A binder at this site on a Bacilli FMN oxidoreductase faced a mixed chemical problem. The surface was mostly loop, with a short stretch of helix, and it set acidic, basic and neutral polar side chains among a few small nonpolar ones. Covering such a surface means displacing water, and polar groups that lose their water generally need new partners. All structures and outcomes described here were model predictions, and none came from an experiment.

Target sequence: MSYLQVSKSLTLPCGVTVKNRFVKTALSETMATDQHRSDARYEKLYRQWAMGGAGIVITGNVMVDRAAIAEPGNVVVDDERELPELQRWAQNGTLNQTQLWLQLNHPGRQSPKQFSARPVGPSAVPITGVNHRAFNPPRALTIDEIKELVTKFVRSAVIAQKAGFTGVQLHGAFGYLINQFLSKKPTGGLMNMVVLLRIGCGF

Starting nanobody (VHH) sequence: EVQLVESGGGLVQAGGSLRLSCVASGIIINDHVMAWYRQPPGNERDWVATILRTRPLYADSVKGRFTVSRDNAKNTLYLQMNSLEPEDTATYYCWDLDSRIWGQGTLVTVSS

Co-folded model of the target and the binder:
């Protein structure tokens, strides 16, 4: 009797009802094409996740800026050119009354040399330790550039909505951009500039 | 203990070929994102190639000449380098992006 409470639905503050209280958390797929697009492999994978029965499925991270890639095989969602591919992904991932949330990310200073000659961050504080050799030194974002980044996150969220994703999650961990703004060490120049994006369960 | 050990470097004439190996121990690398970097004498370490599961990615300067591959049974990453040029002279390092670990490097010298 009491063990069945985890299978009960949950109504979120925005009014959306999730069919149970299980969440498949974000996990990088690293399957994007050379053009940073999703394809039939994403459709098949997320159909399987949706049929698995979790109330919420969160995707691996997608980049909000084509100039800022965190790892090989990232999907980029920065315009509507690939909207049909995104729509097929969302159609398959929302089967079985599944909430499908697209995880939005920007790597900040953790964009490897393969992708970024001069990555951006809250300040020009470089990555330290033995791994610094995989990354170029960052530059500090200006206040205007931070405002532009907020717009890019919003744009990616709107595209996700148009594609049929039922929500978005912001990546705030692993030393990526949002985490860099929250950390005391890399915020030396812009500590009082807070980029606030709400994690929405509806658009 | 996780280790990456490169081998196969040496002296080669321009136009020649070498195959570098990076043997992993303490981890299984068959699904990792791994890369080759190189550091020319007196210069910074630069990206050469990445393997994304089975899909290779290359720097423009090495496309068509170098091939990255992985042998899962041997837990080993390879770099086949063909049509070598003096500008390819460098210490070559393998890097496992997932574990953030570097090898110690292997020196390649291409003579004219």
């Amino acid at each position: 009797m009491s063990y069945l409470q985890v299978s009960k639905s949950l109504t979120l503050p925005c009014g959306v009802t999730v069919k149970n209280r299980f969440v498949k958390t974000a996990l990088s797929e690293t399957m994007a094409t050379d053009q940073h697009r999703s394809d039939a492999r994403y459709e098949k994978l997320y159909r399987q996740w949706a049929m698995g029965g979790a109330g919420i499925v969160i995707t691996g991270n997608v980049m909000v800026d084509r100039a800022a890639i965190a790892e090989p095989g990232n999907v980029v969602v920065d315009d509507e050119r690939e909207l049909p591919e995104l729509q097929r992904w969302a159609q398959n991932g929302t089967l079985n009354q599944t909430q499908l949330w697209l995880q939005l990310n920007h790597p900040g200073r953790q964009s490897p040399k393969q992708f970024s000659a001069r990555p951006v961050g809250p300040s020009a504080v470089p990555i330290t330790g033995v791994n610094h050799r995989a990354f170029n030194p960052p530059r500090a974002l200006t206040i205007d550039e931070i405002k532009e980044l907020v717009t890019k996150f919003v744009r990616s969220a709107v595209i996700a909505q148009k594609a049929g994703f039922t929500g978005v999650q912001l990546h705030g961990a692993f030393g990526y951009l949002i985490n860099q703004f929250l950390s005391k060490k890399p915020t030396g120049g812009l500590m009082n500039m807070v980029v606030l994006l709400r994690i929405g369960c509806g658009f | 203990e996780v280790q990456l050990v490169e081998s196969g470097g040496g002296l080669v004439q321009a136009g020649g070929s070498l195959r570098l190996s990076c043997v992993a121990s303490g981890i299984i690398i068959n699904d990792h994102v791994m890369a080759w970097y190189r550091q020319p004498p007196g210069n910074e370490r630069d990206w050469v190639a990445t393997i994304l599961r089975t899909r290779p990615l290359y720097a423009d300067s090495v496309k068509g000449r170098f091939t990255v591959s992985r042998d899962n049974a041997k837990n080993t990453l390879y770099l086949q380098m063909n049509s070598l040029e003096p500008e390819d002279t460098a210490t070559y390092y393998c890097w496992d992006l997932d574990s953030r670990i570097w090898g110690q490097g292997t020196l390649v010298t291409v003579s004219s």

Residues were numbered sequentially along each chain, with no antibody numbering scheme. In the starting model, the binder's CDR1 and CDR2 met the target's loops around T30 and P72, while CDR3 and several framework residues met the region from V130 to A134. Each variant was built on the reference, meaning the best design up to that point, and compared with it.

R55->K changed a CDR2 arginine that formed a salt bridge with the target's D34, hydrogen-bonded to the backbone of A32 and rested against T33. With R55->K, the binder was expected to bind much less tightly. The variant had no reliable docked pose, so its contacts could not be read. Lysine kept the positive charge, which suggested that the position also depended on the shape of the side chain and the placement of its hydrogen-bond donors.

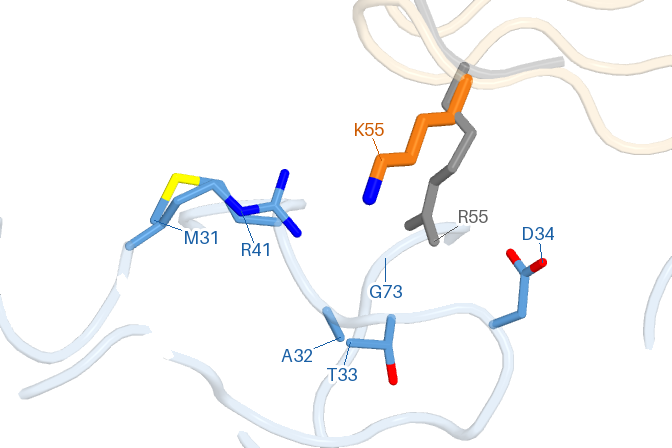
R55->K overlaid on the reference pose near target A32, T33 and D34, with the old side chain gray, the new one orange and target residues blue. Throughout, dashed lines are the polar contacts of just the one model drawn; the text follows the consensus of the predictions, so the two can differ.

L57->Q replaced a CDR2 leucine that only grazed the target's D34, P72 and Q114. The L57->Q variant was a keeper, predicted to bind far better, and it became the reference. The new glutamine hydrogen-bonded to the target's Q114. An amide probably suited this partly polar spot better than a loosely fitting leucine, though the bond alone need not have explained so large a gain.

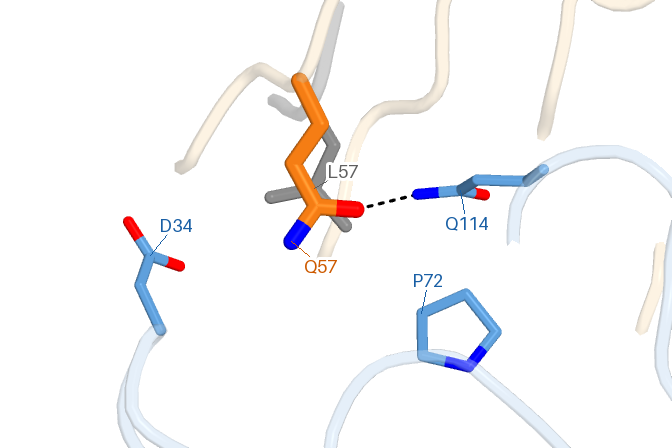
L57->Q with target D34, P72 and Q114.

R55->Y returned to the arginine that engaged the target's A32, T33 and D34, which in this reference also lay near the like-charged target R41. In the model, R55->Y made the binder far less sticky toward the target. No convincing pose emerged. Tyrosine can donate a hydrogen bond, but its rigid ring may have held the hydroxyl in the wrong place for D34.

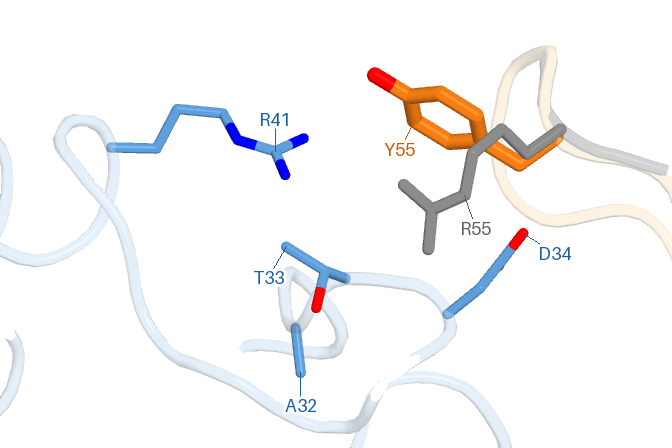
R55->Y overlaid on the reference pose near target A32, T33, D34 and R41.

R55->L put a branched hydrocarbon in place of the same arginine, the partner of the target's D34 and A32 backbone. The variant's predicted affinity sank far below that of the reference, and the model could not place it with confidence. Leucine might have covered T33, but it had no polar group to offer the nearby carboxylate or backbone.

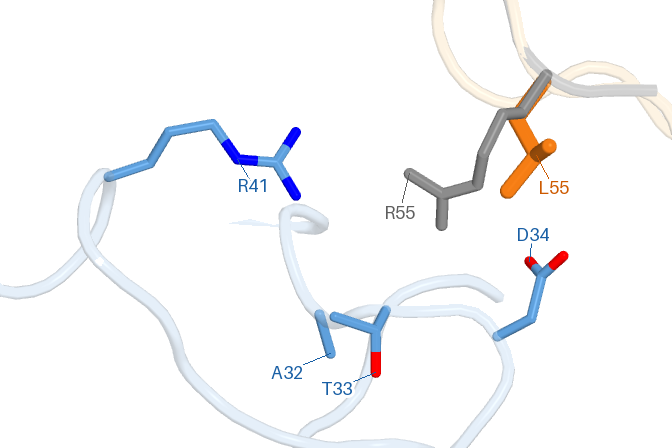
R55->L overlaid on the reference pose near target A32, T33, D34 and R41.

R100->G removed a CDR3 side chain that hydrogen-bonded to the target's Q110 and lay against N131, to which the residue's backbone also bonded. With R100->G, binding was expected to be much weaker. The binder's position became uncertain. Glycine could not reach Q110 and would also have made the loop more flexible, and either effect might have been responsible.

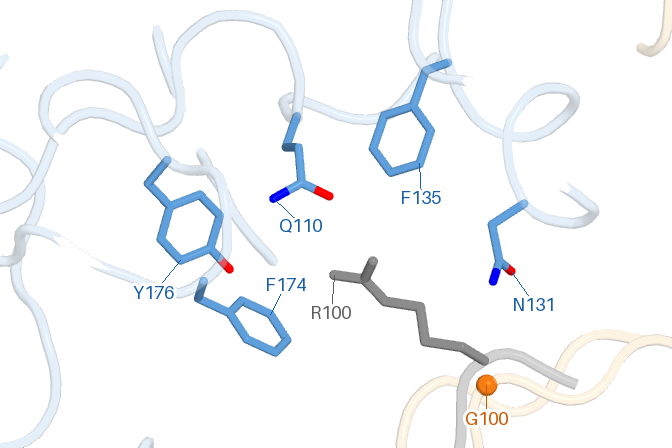
R100->G overlaid on the reference pose near target Q110, N131, F135 and Y176.

L52->Y enlarged a CDR2 leucine that sat against the target's T30 and P72. The L52->Y variant was dropped, with far worse predicted binding. It yielded no trustworthy complex. The space between those two target residues probably fitted a medium aliphatic side chain and left too little room for a phenol ring.

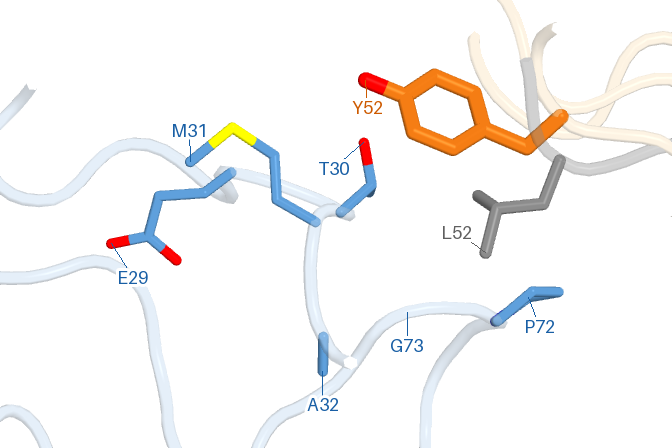
L52->Y overlaid on the reference pose near target T30, P72 and G73.

R55->F exchanged the arginine at the target's A32, T33 and D34 for a plain aromatic ring. The mutation left the modelled binder much less sticky, again without a dependable pose. Taken with tyrosine and leucine, this suggested that bulky, largely nonpolar groups were a poor match for the acidic edge of this target loop.

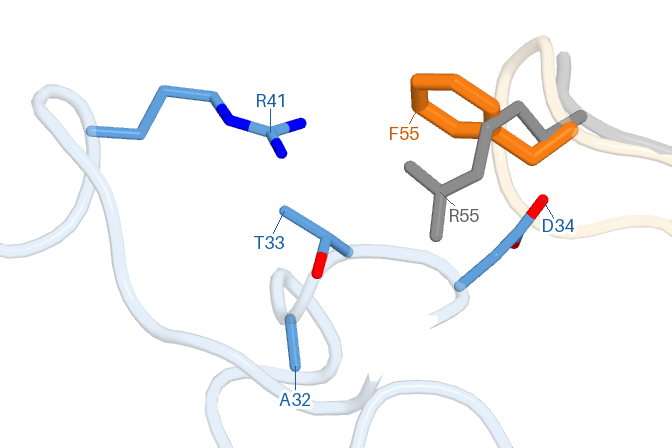
R55->F overlaid on the reference pose near target A32, T33, D34 and R41.

W95->I altered the tryptophan at the base of CDR3, which hydrogen-bonded to the target's N131 and leaned on A134. Computed affinity fell far below the reference, and no well-defined binding mode was found. Isoleucine is hydrophobic too, but it lacks both the broad flat face and the NH of the indole. The ring may have been needed to cover the target helix or to support the binder's own loop.

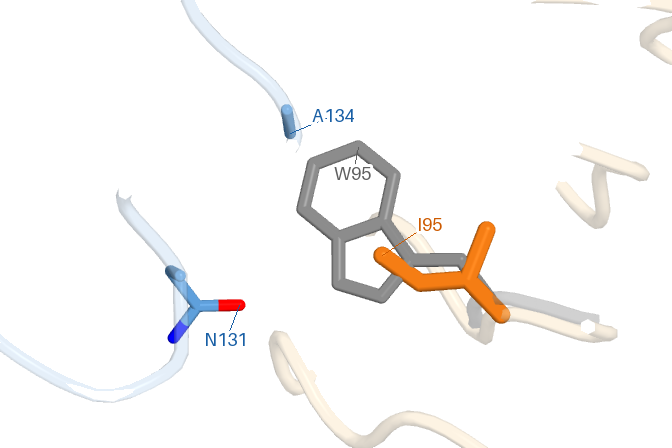
W95->I overlaid on the reference pose near target N131 and A134.

T50->H replaced a small CDR2 threonine that touched the target's P72 and hydrogen-bonded to Q114. With T50->H, the binder was expected to hold the target far less tightly. The histidine still touched P72, but neither it nor the binder's Q57 bonded to Q114. The binder's Y37 bonded to Q114 instead and lost its packing against K113, while the binder's R53 gained a bond to the target's T30 backbone. The larger ring seemed to have disturbed the arrangement around Q114, and the replacement bonds evidently did not compensate.

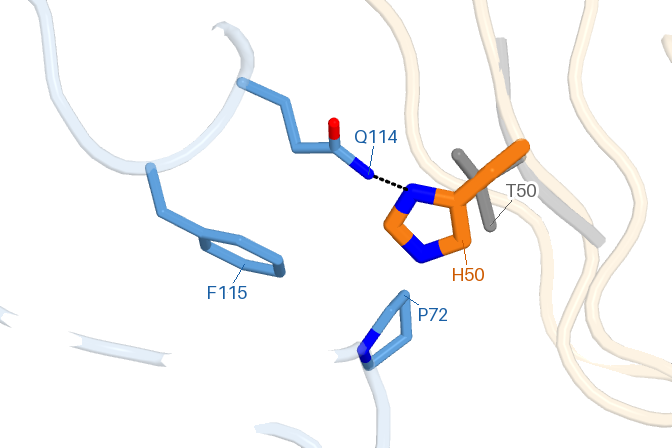
T50->H with target P72, Q114 and F115.

R53->K changed a CDR2 arginine that hydrogen-bonded to the backbone of the target's E29. The R53->K variant brought no real gain or loss in predicted binding, and the reference stood. The lysine made no persistent contact with the target, and the binder's L52 lost touch with T30. The arginine's bond was probably worth little, as is common for bonds that compete with water.

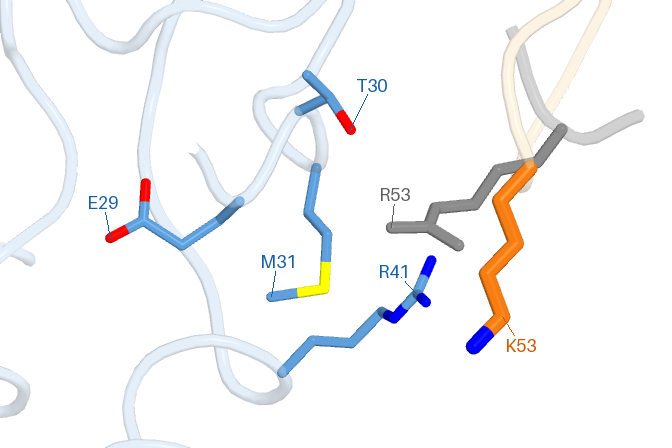
R53->K with target E29, T30, M31 and R41.

R55->E reversed the charge of the residue that paired with the target's D34, bonded to A32 and sat near R41. In the model, this rendered the binder far less sticky, with no credible docking. Glutamate would have brought a carboxylate close to D34 without donating any hydrogen bond, and any attraction to the target's R41 was apparently insufficient.

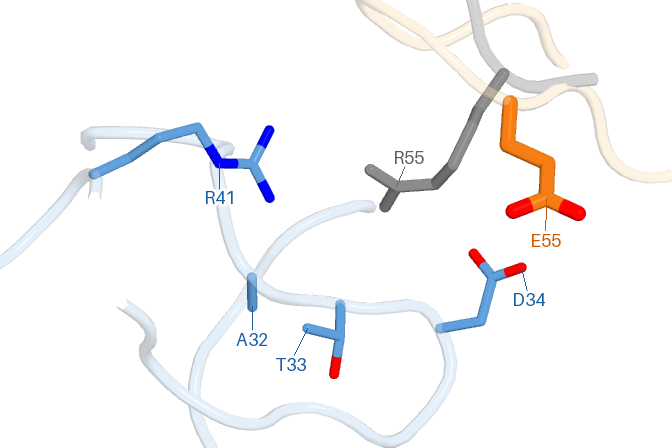
R55->E overlaid on the reference pose near target A32, T33, D34 and R41.

L97->N replaced a CDR3 leucine that made only glancing contact with the target's P72. The variant's predicted affinity rose above the reference, and it became the new reference, carrying L57->Q/L97->N. The asparagine hydrogen-bonded to the target's E71, while the binder's W95 and the backbone of its R100 lost their bonds to N131. A small polar residue probably suited the neighborhood of a glutamate better than an underused leucine, although the exchange of bonds left the cause unclear.

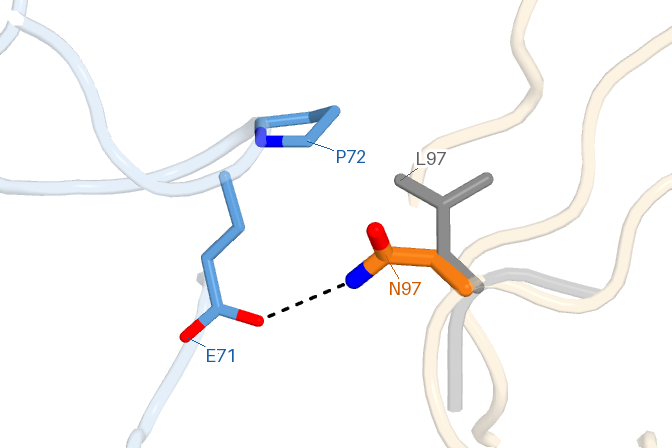
L97->N with target E71 and P72.

R53->H revisited the CDR2 arginine, which now hydrogen-bonded to the target's T30 as well as the E29 backbone. With R53->H, the binder was expected to bind about as tightly, so arginine was retained. The histidine bonded to both the backbone and side chain of T30, and no longer to E29. Together with the lysine result, this suggested that the position tolerated different polar groups and depended on no particular bond.

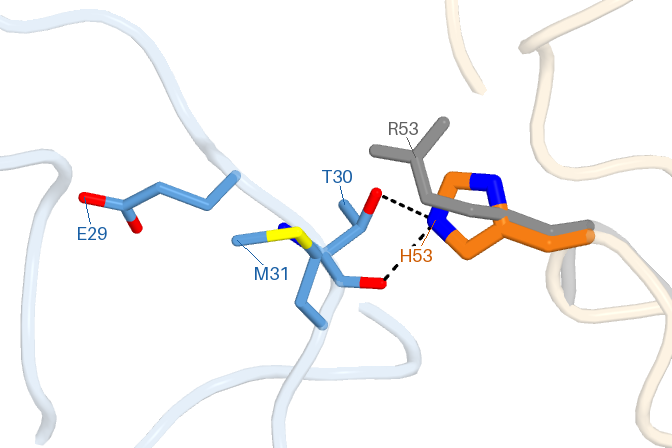
R53->H with target E29, T30 and M31.

V33->A trimmed a CDR1 valine that lay against the target's T30 and P72. The V33->A variant was a keeper, computed to bind better, and the reference now carried V33->A/L57->Q/L97->N. The alanine touched only P72. The binder's L52 also lost contact with the target's G73, and N97 lost its bond to E71. These losses did not explain the improvement, though a smaller side chain may have eased crowding against the proline.

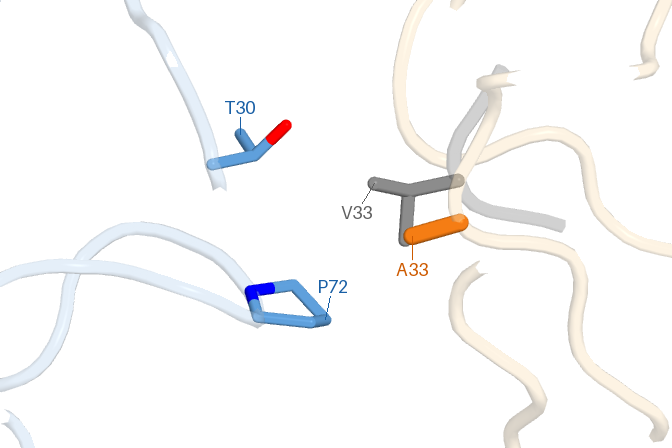
V33->A with target T30 and P72.

R55->S shortened the arginine that still bridged to the target's D34, bonded to the A32 backbone and rested on T33. The mutation left the modelled binder about as sticky as before and was not carried forward. Serine kept just a hydrogen bond to D34, so the salt bridge was dispensable in this design. One reading of the whole series was that the position needed a well-placed donor for D34, which arginine and serine supplied and the others did not. Serine was tried on a later reference, however, which may itself have been more forgiving.

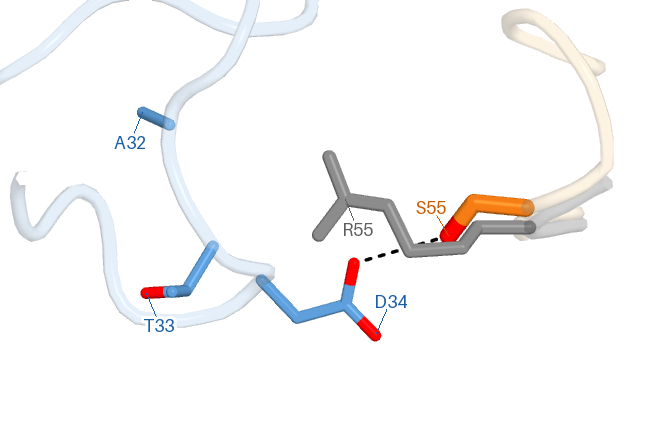
R55->S with target A32, T33 and D34.

Q57->F replaced the binder glutamine that hydrogen-bonded to the target's Q114. The variant's predicted affinity stayed about level with the reference, and glutamine was kept. The phenylalanine only brushed D34, P72 and Q114. The binder's W102 gained packing against the target's V130, while its T50 lost packing against P72. The Q57 bond was therefore not essential here, and the earlier gain may have owed something to removing leucine or to small shifts across the interface.

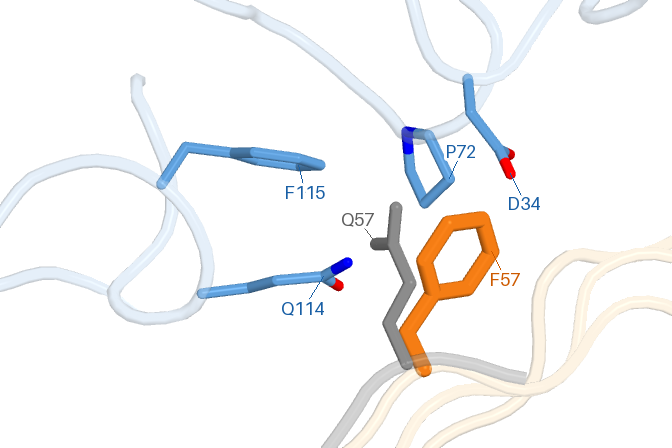
Q57->F with target D34, P72, Q114 and F115.

The best design overall carried V33->A/L57->Q/L97->N. It was predicted to bind far better than the starting nanobody, with a confidently modelled interface.

Final sequence: EVQLVESGGGLVQAGGSLRLSCVASGIIINDHAMAWYRQPPGNERDWVATILRTRPQYADSVKGRFTVSRDNAKNTLYLQMNSLEPEDTATYYCWDNDSRIWGQGTLVTVSS

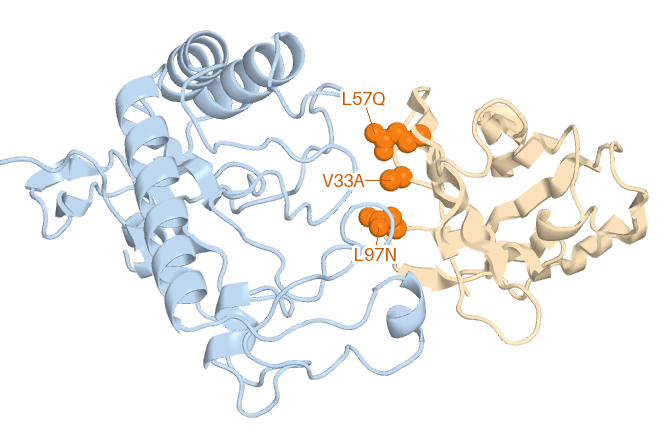
The final complex, with the target pale blue, the binder pale orange and the side chains that differ from the start as orange spheres.

For this target, the predictions favored compact binder side chains around the target's P72: alanine at 33, threonine at 50 and leucine at 52. Rings at 50 or 52 were heavily penalized. Binder position 55 did best with arginine or serine donating a hydrogen bond to the target's D34, and poorly with lysine, glutamate, leucine or aromatics. At the target's helix, the predictions favored keeping the binder's W95 against N131 and A134, and its R100 against N131 and Q110. The binder's framework residues Y37, R45, W47 and W102 completed the interface along the target's K113, Q114 and V130 to A134, but were never varied.

Where binder leucines made little contact, at 57 and 97, amides were favored, although phenylalanine later served equally at 57 and N97 ended without a steady target contact. Position 53 accepted arginine, lysine or histidine. Overall, the predictions favored retaining the large CDR3 side chains on the helix, supplying a suitable donor to the target's D34, and avoiding extra bulk beside its P72.